# Editing an antibody against the flagellar assembly factor FliW

The target was FliW, a flagellar assembly factor from the bacterium Carboxydothermus hydrogenoformans. The site spanned several strands and their neighboring loops, mixing hydrophobic side chains, charged groups and exposed backbone.

Target sequence: MFILRLFSPAFGEIEADESQIFSFPEGLPGFSHLKKFLLIRHRDNSPFFFLIAIDEPEIYFILIEPSRLLADYHVELSCEQQGLLHLSEETPVLSLNIVRIPPEAKEMIINLKAPVVFNLQEKIARQIILDADYPVRYPIPLSKVKEKADAGTK

Starting antibody Fv: VH: QVQLVQPGAEVKKPGTSVKLSCKASGGTFSNYAMHWVRQAPGQGLEWIGEIIPIFGTANYAQKFQGRATLTVDKSTSTAYMELSSLRSEDTAVYYCAREEYYYSLGTYYGMDVWGQGTLLTVSS VL: DIVMTQSPDSLAMSLGERVTLNCKASQSVDSYLSWYQQKPGQSPKLLIYDASNRATGVPDRFSGSGSATDFTLTISSVQAEDVADYHCQQYYSTPWTFGQGTKLEIK

Folding the sequences together gives this model.
Amino acid sequence: MFILRLFSPAFGEIEADESQIFSFPEGLPGFSHLKKFLLIRHRDNSPFFFLIAIDEPEIYFILIEPSRLLADYHVELSCEQQGLLHLSEETPVLSLNIVRIPPEAKEMIINLKAPVVFNLQEKIARQIILDADYPVRYPIPLSKVKEKADAGTK
Amino acid sequence: QVQLVQPGAEVKKPGTSVKLSCKASGGTFSNYAMHWVRQAPGQGLEWIGEIIPIFGTANYAQKFQGRATLTVDKSTSTAYMELSSLRSEDTAVYYCAREEYYYSLGTYYGMDVWGQGTLLTVSS
Amino acid sequence: DIVMTQSPDSLAMSLGERVTLNCKASQSVDSYLSWYQQKPGQSPKLLIYDASNRATGVPDRFSGSGSATDFTLTISSVQAEDVADYHCQQYYSTPWTFGQGTKLEIK
């Protein structure tokens, strides 16, 4: 098992194994030069993740797993998109959405149009632009997340 | 240094259309949201709409829905706003402005780069 | 549409005075509020984002505060170069909307 150590101004010293490292062959839009990211779940029962650039660890994104928070949200990939991610029917996949949470905000803004999709077997990932007419800027209350987390805490 | 370059002025007759340009200099805007904002003489700022080229989305204020069309030419790094069925009250300075879309934790930079604006005069 | 109402419409201040400009939203915009400075004959310049964060290169005398519906821009010691129109703008929901502006003059 390979252990990566890196320092992030936001997170301090981080230890991670190779299972948490993902290759982004085309980077992220606006960050095409950043090809490798570390994916860390915020807490065991949290829908939040951090995506940290390994080569520039001051750059990071907050991701959310939209699953039960947004019952009508569906990530449907085209055959071309599935091919770009090397997906088959049995490939384990994680789909997360970039969010913006200003300091002291009570609502976060989620990009529902373009989830980040992770091939958990090959450790590649890509931001995918969905054909469905989802908004790029969707506000959702942070209290909705806390209610779900509190229900699971006991 | 990224700059947004716009023509200085346009004059049009009522009932016609205009297509205003906004060229990014010293960079690209394919990774940004491009906004269009107008300011009638002596008045405040009015948001017309946005285009986010990487996501293929455009959003318009309802007042401009059906009259305004936002497009981008990625090969020339030029954003366009077409406004149809011009009226005298469309006389204004039209700005393009860039918004950095991707954010690290808790950061939004706003419309941080603005063009100098194009004065559109609509008169008979 | 969320209506942004600024007060006062205009004011004249002596150099070095403290200035407070107000912005009120017709409904909560959380912390999704920016302030822009527009000097005469120029395009707007971003001053404050997320209600309270100064944009890069903005002098320390500018500060923003507030949340939900009531916001303020404060200039702790006004300078001659601060003569401008000041606009608040919400980006909580589309369409994005601006206040009508406050005109600041010296003397």
């Amino acid at each position: 098992m390979f252990i990566l150590r890196l320092f992030s101004p936001a997170f301090g010293e981080i230890e991670a194994d190779e299972s948490q490292i993902f290759s982004f062959p085309e980077g992220l839009p606006g960050f095409s030069h950043l090809k490798k990211f570390l994916l860390i779940r915020h807490r065991d029962n949290s829908p939040f993740f951090f995506l940290i650039a390994i080569d520039e660890p001051e750059i990071y994104f907050i991701l959310i797993e939209p699953s039960r928070l947004l019952a009508d949200y569906h990530v449907e990939l085209s055959c071309e998109q599935q091919g770009l991610l090397h997906l088959s029917e049995e490939t384990p996949v994680l789909s997360l959405n970039i969010v913006r949470i200003p300091p002291e905000a009570k609502e976060m803004i989620i990009n529902l149009k373009a989830p980040v999709v992770f091939n958990l077997q090959e450790k590649i990932a890509r931001q995918i632009i969905l054909d469905a007419d989802y908004p790029v800027r969707y506000p959702i209350p942070l209290s909705k997340v806390k209610e779900k987390a509190d229900a699971g805490t006991k | 240094q990224v700059q947004l370059v716009q023509p200085g002025a346009e004059v049009k007759k009522p009932g016609t259309s205009v297509k205003l340009s906004c060229k990014a200099s010293g960079g690209t805007f394919s990774n940004y949201a491009m906004h269009w904002v107008r300011q009638a003489p002596g008045q405040g700022l009015e948001w017309i709409g946005e285009i986010i080229p990487i996501f293929g989305t455009a959003n318009y204020a309802q007042k401009f829905q059906g009259r305004a069309t936002l497009t981008v030419d990625k090969s020339t790094s030029t954003a366009y706003m077409e406004l149809s069925s011009l009226r005298s009250e469309d006389t204004a300075v039209y700005y393009c402005a860039r918004e950095e879309y991707y954010y690290s934790l808790g950061t939004y930079y706003g419309m941080d780069v603005w063009g100098q604006g194009t004065l559109l005069t609509v008169s008979s | 549409d969320i209506v942004m109402t600024q007060s006062p419409d205009s004011l004249a201040m002596s150099l070095g005075e403290r200035v407070t400009l107000n912005c009120k939203a017709s409904q909560s915009v959380d912390s999704y509020l920016s302030w822009y400075q527009q000097k005469p004959g120029q395009s707007p310049k971003l001053l404050i984002y997320d209600a309270s964060n100064r944009a890069t290169g903005v002098p320390d005398r500018f500060s923003g505060s507030g949340s939900a519906t009531d916001f303020t821009l404060t200039i702790s010691s006004v300078q001659a170069e601060d003569v401008a129109d000041y606009h608040c703008q919400q980006y909580y929901s589309t369409p994005w909307t601006f206040g009508q502006g406050t005109k600041l003059e010296i003397k």

Every structure and binding outcome here was computed, and none was measured. Numbering runs sequentially along each chain. Antibody residues always carry VH or VL, and those without a prefix belong to FliW.

At the start, VH E50 and VH E99 formed salt bridges with R137, and VL D50 formed one with R100. CDR-H2 lay against A114, I129 and V136, CDR-H3 reached from P29 to Y60, and CDR-L1 met the stretch from P102 to I109. Each mutant was made from, and compared with, the best design so far, called the parent.

## 1. VH S104R, VH T107Y and VL W96Y

Together, VH S104R, VH T107Y and VL W96Y were predicted to destabilize the complex. The arginine kept the serine's contact with Y60, reached I59 and hydrogen-bonded to the E58 backbone, while VH Y107 only grazed E58. However, VL Y96 lost most of the tryptophan's packing against R137, and VH Y103 came off R100. Uncovering those target arginines may have outweighed the gains.

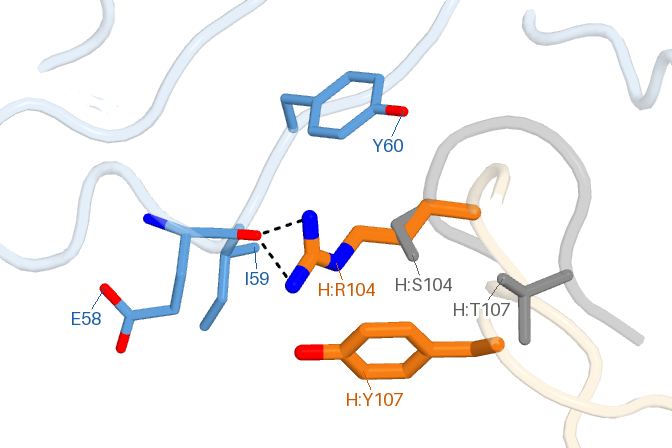
VH S104R and VH T107Y near E58, I59 and Y60, with old side chains in gray, new ones in orange and target residues in blue. Dashes in these pictures mark polar contacts in a single prediction; the description keeps to bonds found in a majority of the models.

## 2. VH Y102F, VH S104G and VH T107S

With VH Y102F, VH S104G and VH T107S, predicted affinity probably fell, so the parent stayed. VH Y102 had rested against P29, F31 and I98 and hydrogen-bonded to Q127; phenylalanine, which lacks the hydroxyl, lay against R137 instead. The glycine only brushed Y60 and F61, and the new serine found no lasting contact.

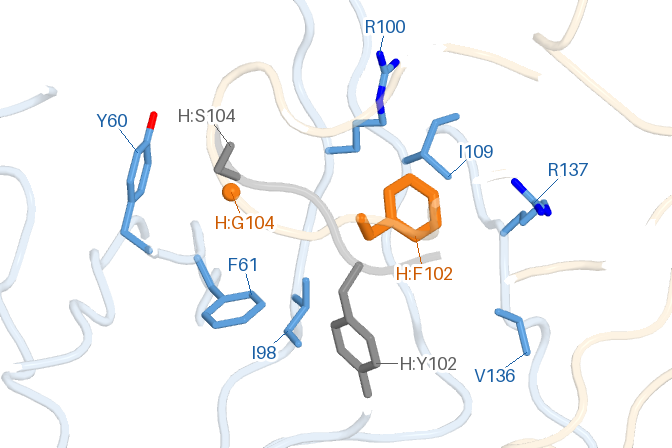
VH Y102F and VH S104G, shown with Y60, F61, I98 and R137.

## 3. VH Y103W, VH S104G, VH L105S and VH T107S

Computed binding went up with VH Y103W, VH S104G, VH L105S and VH T107S, and this mutant became the parent. The larger tryptophan ring kept the tyrosine's contact with R100 and added I109. Where leucine had simply leaned on Y60, VH S105 also hydrogen-bonded to the E58 backbone and paired its own backbone with that of Y60.

The other two CDR-H3 edits made little contact and had also appeared in mutant 2. That suggested VH W103 or VH S105 as the source of the gain, though neither was tested alone.

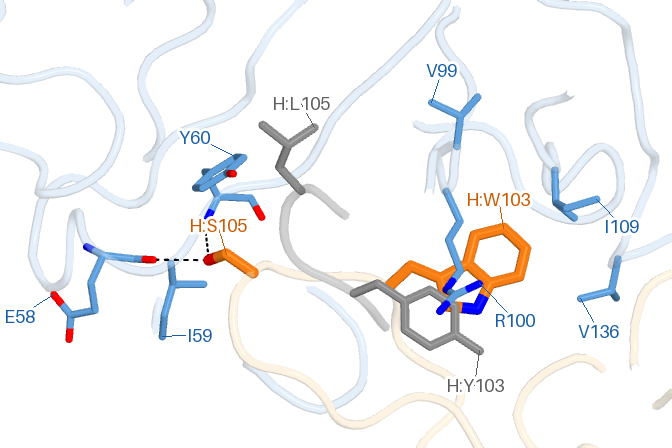
VH Y103W and VH L105S beside E58, Y60, R100 and I109.

## 4. VH F55W and VH W103Y

The pair VH F55W and VH W103Y made the modelled interface deteriorate. In CDR-H2, the tryptophan retained A114, I129 and V136 and added P29 and Q127. The restored VH Y103 touched I98, V99 and R100 but lost I109. Reaching more of the target was not enough, and both edits were dropped.

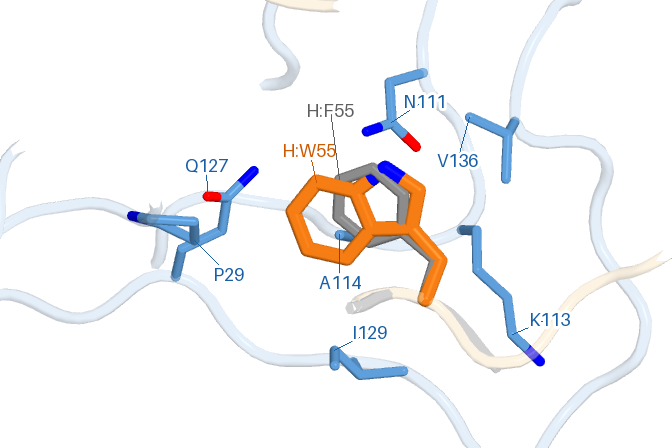
VH F55W among P29, A114, Q127, I129 and V136.

## 5. VH N59D, VH W103Y and VL L33V

Predicted affinity fell on combining VH N59D, VH W103Y and VL L33V. Neither VH position 59 nor VL position 33 held a steady contact before or after. VH Y103 exchanged R100 and I109 for I98, and VH Y102 lost F61. The visible losses thus lay in CDR-H3, although the other edits could have acted indirectly.

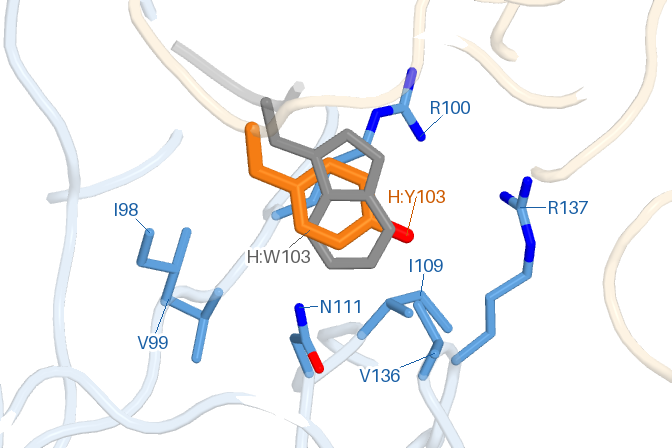
VH W103Y with I98, V99, R100 and I109.

## 6. VH T57E and VH W103Y

VH T57E with VH W103Y sent computed binding down. The CDR-H2 threonine had touched K113, but the glutamate settled against V136 without forming a salt bridge to that lysine. VH Y103 kept R100 and hydrogen-bonded to R137, and VH Y101 gained a hydrogen bond to N111. These polar gains apparently failed to offset the packing lost at I109 and K113.

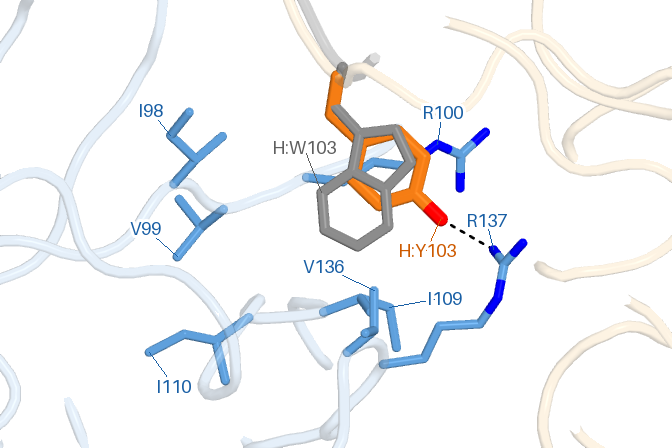
VH W103Y alongside R100, I109, V136 and R137.

## 7. VH N31S, VH I54L and VH W103Y

The edits VH N31S, VH I54L and VH W103Y were predicted to destabilize the complex. In CDR-H1, the shorter serine lost the asparagine's hydrogen bond to the G30 backbone, while VH Y103 again held R100 without I109. VH L54 added I129 to its contact with P29, and VH T28 met G30, but these additions did not appear to compensate.

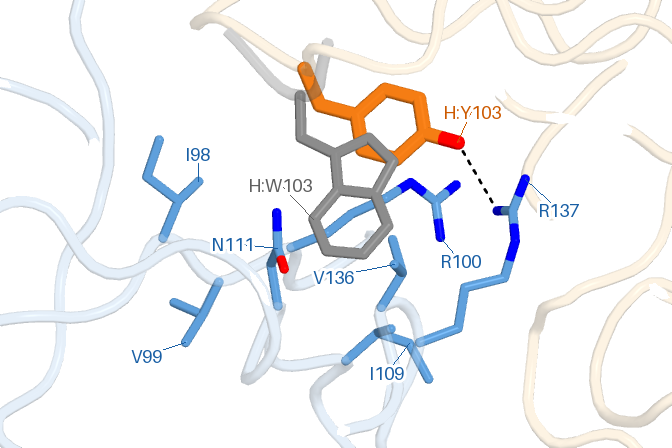
VH W103Y near I98, R100, I109 and N111.

## 8. VH N31S, VH E100V and VH W103Y

With VH N31S, VH E100V and VH W103Y, predicted affinity fell sharply. The antibody could no longer be placed reliably on FliW, so contacts could not explain the result. The edit not seen before was VH E100V. That glutamate had no steady target contact, but it may have supported the shape of CDR-H3.

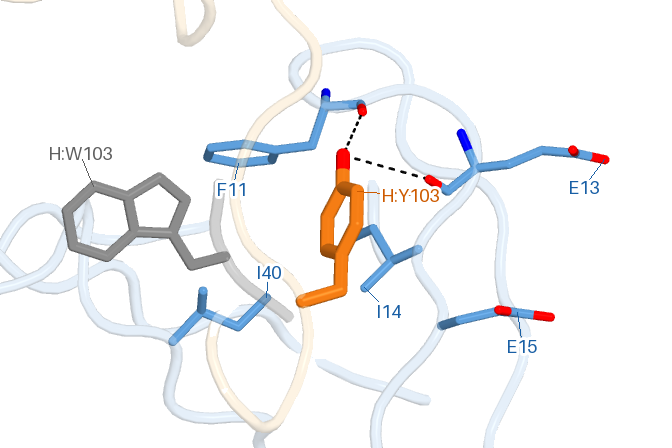
VH W103Y with the old binder laid onto the new pose, near F11, E13, I14, E15 and I40.

## 9. VH N31D, VH F55Y, VL S31R and VL S93R

The modelled interface improved with VH N31D, VH F55Y, VL S31R and VL S93R, and all were carried forward. VH Y55 preserved the phenylalanine's hydrophobic contacts, added K113 and hydrogen-bonded to N111, as suits a ring with a polar tip. VL R31 reached a loop the serine had only skimmed, lying against E104 and A105 and bonding to the P103 backbone. VH D31 kept the bond to G30, and VL R93 merely grazed P139.

CDR-H3 also adjusted. VH W103 gained N111 and R137, VH Y102 traded F61 and I98 for G30, and VH Y101 lost its bond to the V136 backbone. No single edit could be credited.

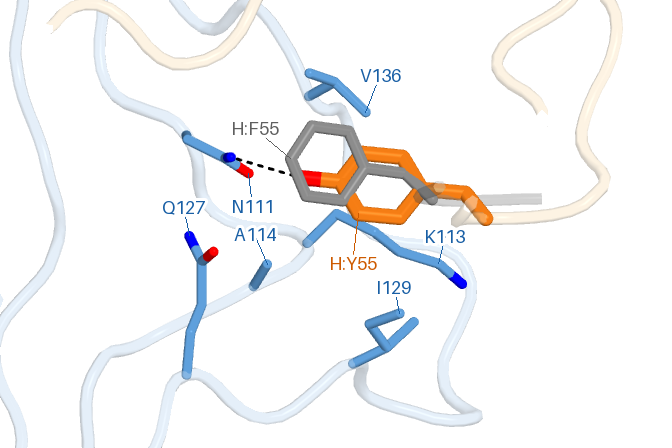
VH F55Y among N111, K113, A114, I129 and V136.

## 10. VH Y109W

VH Y109W left computed binding about the same and was not kept. The larger CDR-H3 ring extended from R100 to I109 and R137, and VH Y101 also engaged R137, while VH I52 lost V136. The contacts did not clearly explain why these gains brought no benefit.

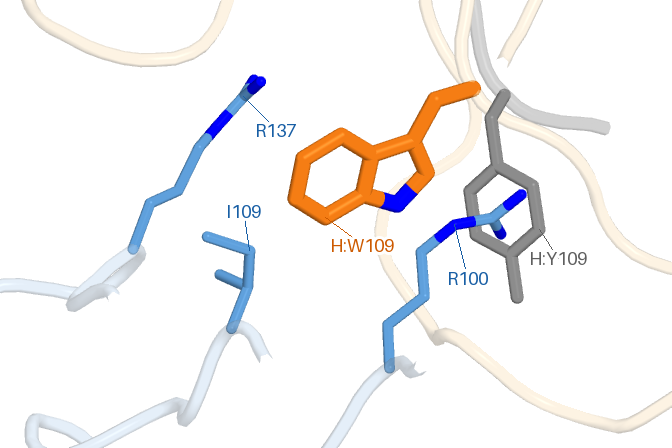
VH Y109W beside R100, I109 and R137.

## 11. VL T94Y

Predicted affinity held roughly steady with VL T94Y, and the parent remained. The CDR-L3 threonine had no regular partner, whereas the tyrosine hydrogen-bonded to R137. That arginine already had acidic partners in VH, so another polar contact may have been worth little.

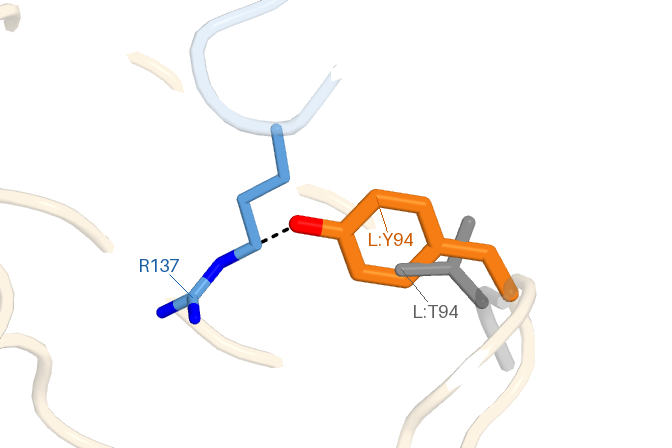
VL T94Y next to R137.

## 12. VH Y101E

On its own, VH Y101E was predicted to destabilize the complex. The tyrosine had only lightly touched P29 and R137, and the glutamate made no stable contact. The antibody shifted: VH F29 and VH Y32 met the loop around P29, while VH D31 lost G30 and VH I52 lost V136. Another negative charge beside VH E99 and VH E100 may have been hard to accommodate.

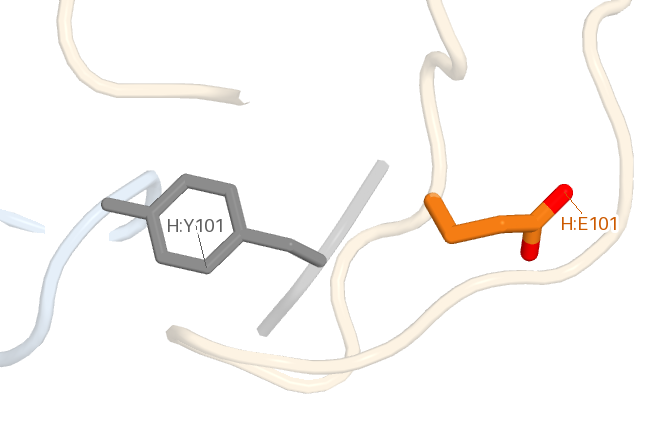
VH Y101E with the old binder laid onto the new pose and no target residue close enough to draw.

## 13. VH Y102H

Computed binding went down with VH Y102H. The smaller ring kept P29 and F31 but lost G30, although VH D31 picked up P29. Farther away, VL D30 stopped packing against K106, and VL R31 lost its hold on P103 and E104. The cost may therefore have come partly from a loosened CDR-L1.

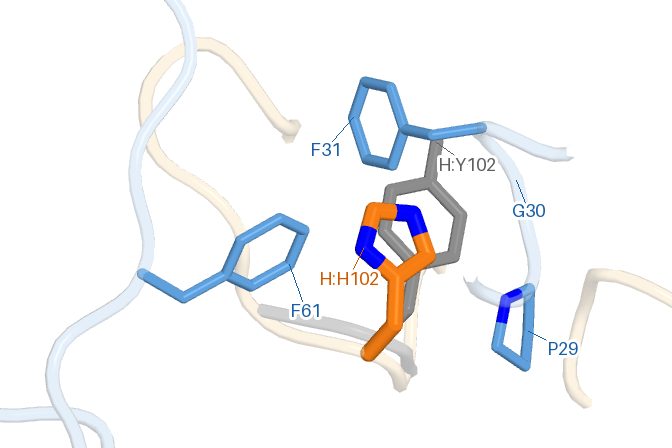
VH Y102H with P29, G30, F31 and F61.

## 14. VH Y101M and VH Y102H

Predicted affinity rose when VH Y101M accompanied VH Y102H, making this the new parent. Methionine, flexible and uncharged, packed against R137, which the tyrosine had hardly reached. The histidine retained only F31, VH D31 again picked up P29, and the CDR-L1 losses did not recur.

Comparison with mutant 13 isolated the methionine as the helpful change when histidine was present. Whether it would have helped alone was not tested.

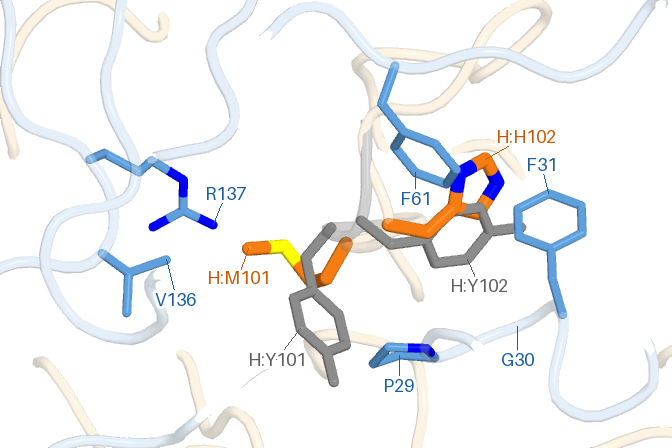
VH Y101M and VH Y102H near P29, F31, V136 and R137.

## 15. VH Y109W

Tried on the new parent, VH Y109W left predicted affinity essentially unchanged and was set aside. Tryptophan again added I109 and R137 to the contact with R100. The backbone of VH Y108 gained a hydrogen bond to R100 while VH D31 lost its bond to G30, possibly an even trade.

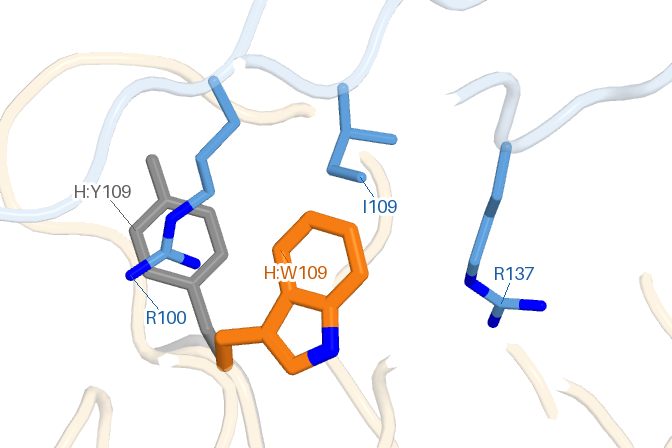
VH Y109W shown with R100, I109 and R137.

## The resulting design

Mutant 14 was the best overall, with computed binding far above that of the start. It carried VH Y103W, VH S104G, VH L105S and VH T107S from mutant 3; VH N31D, VH F55Y, VL S31R and VL S93R from mutant 9; and its own VH Y101M and VH Y102H.

Final sequence: VH: QVQLVQPGAEVKKPGTSVKLSCKASGGTFSDYAMHWVRQAPGQGLEWIGEIIPIYGTANYAQKFQGRATLTVDKSTSTAYMELSSLRSEDTAVYYCAREEMHWGSGSYYGMDVWGQGTLLTVSS VL: DIVMTQSPDSLAMSLGERVTLNCKASQSVDRYLSWYQQKPGQSPKLLIYDASNRATGVPDRFSGSGSATDFTLTISSVQAEDVADYHCQQYYRTPWTFGQGTKLEIK

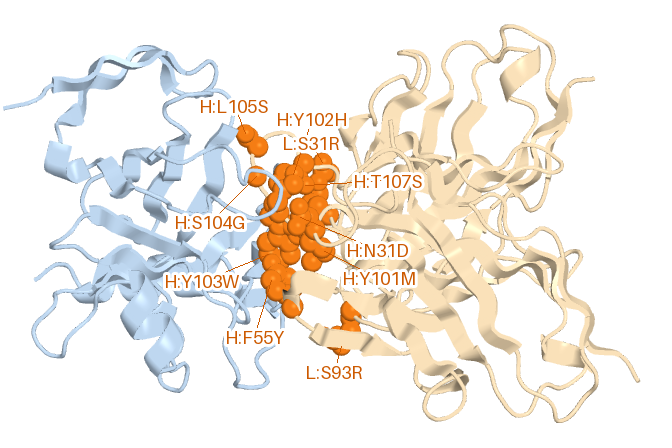
The whole final complex, with FliW in pale blue, the antibody in pale orange and side chains that differ from the start as orange spheres.

## What FliW wants from a binder

The predictions favored surrounding the target's R100 and R137 with both acids and broad packing surfaces. VH E50, VH E99 and VL D50 supplied the charge, while VH M101, VH W103, VH Y109 and VL W96 supplied the packing. Tryptophan at VH 103 also reached I109, and every return to tyrosine fared worse, though always alongside other edits.

Around that center, the favored designs hydrogen-bonded to exposed target backbone: asparagine or aspartate at VH 31 to G30, a small serine at VH 105 to E58 and Y60, and VL D30, VL R31 and VL Y32 to the stretch from P103 to E107. Tyrosine at VH 55 suited the hydrophobic patch bordered by N111. Histidine at VH 102 was favored only with methionine beside it.

The predictions argued against glutamate at VH 101 and, less directly, against serine at VH 31, valine at VH 100 and tyrosine at VL 96. Extra aromatic bulk at VH 109 or VL 94 added contacts without raising predicted affinity.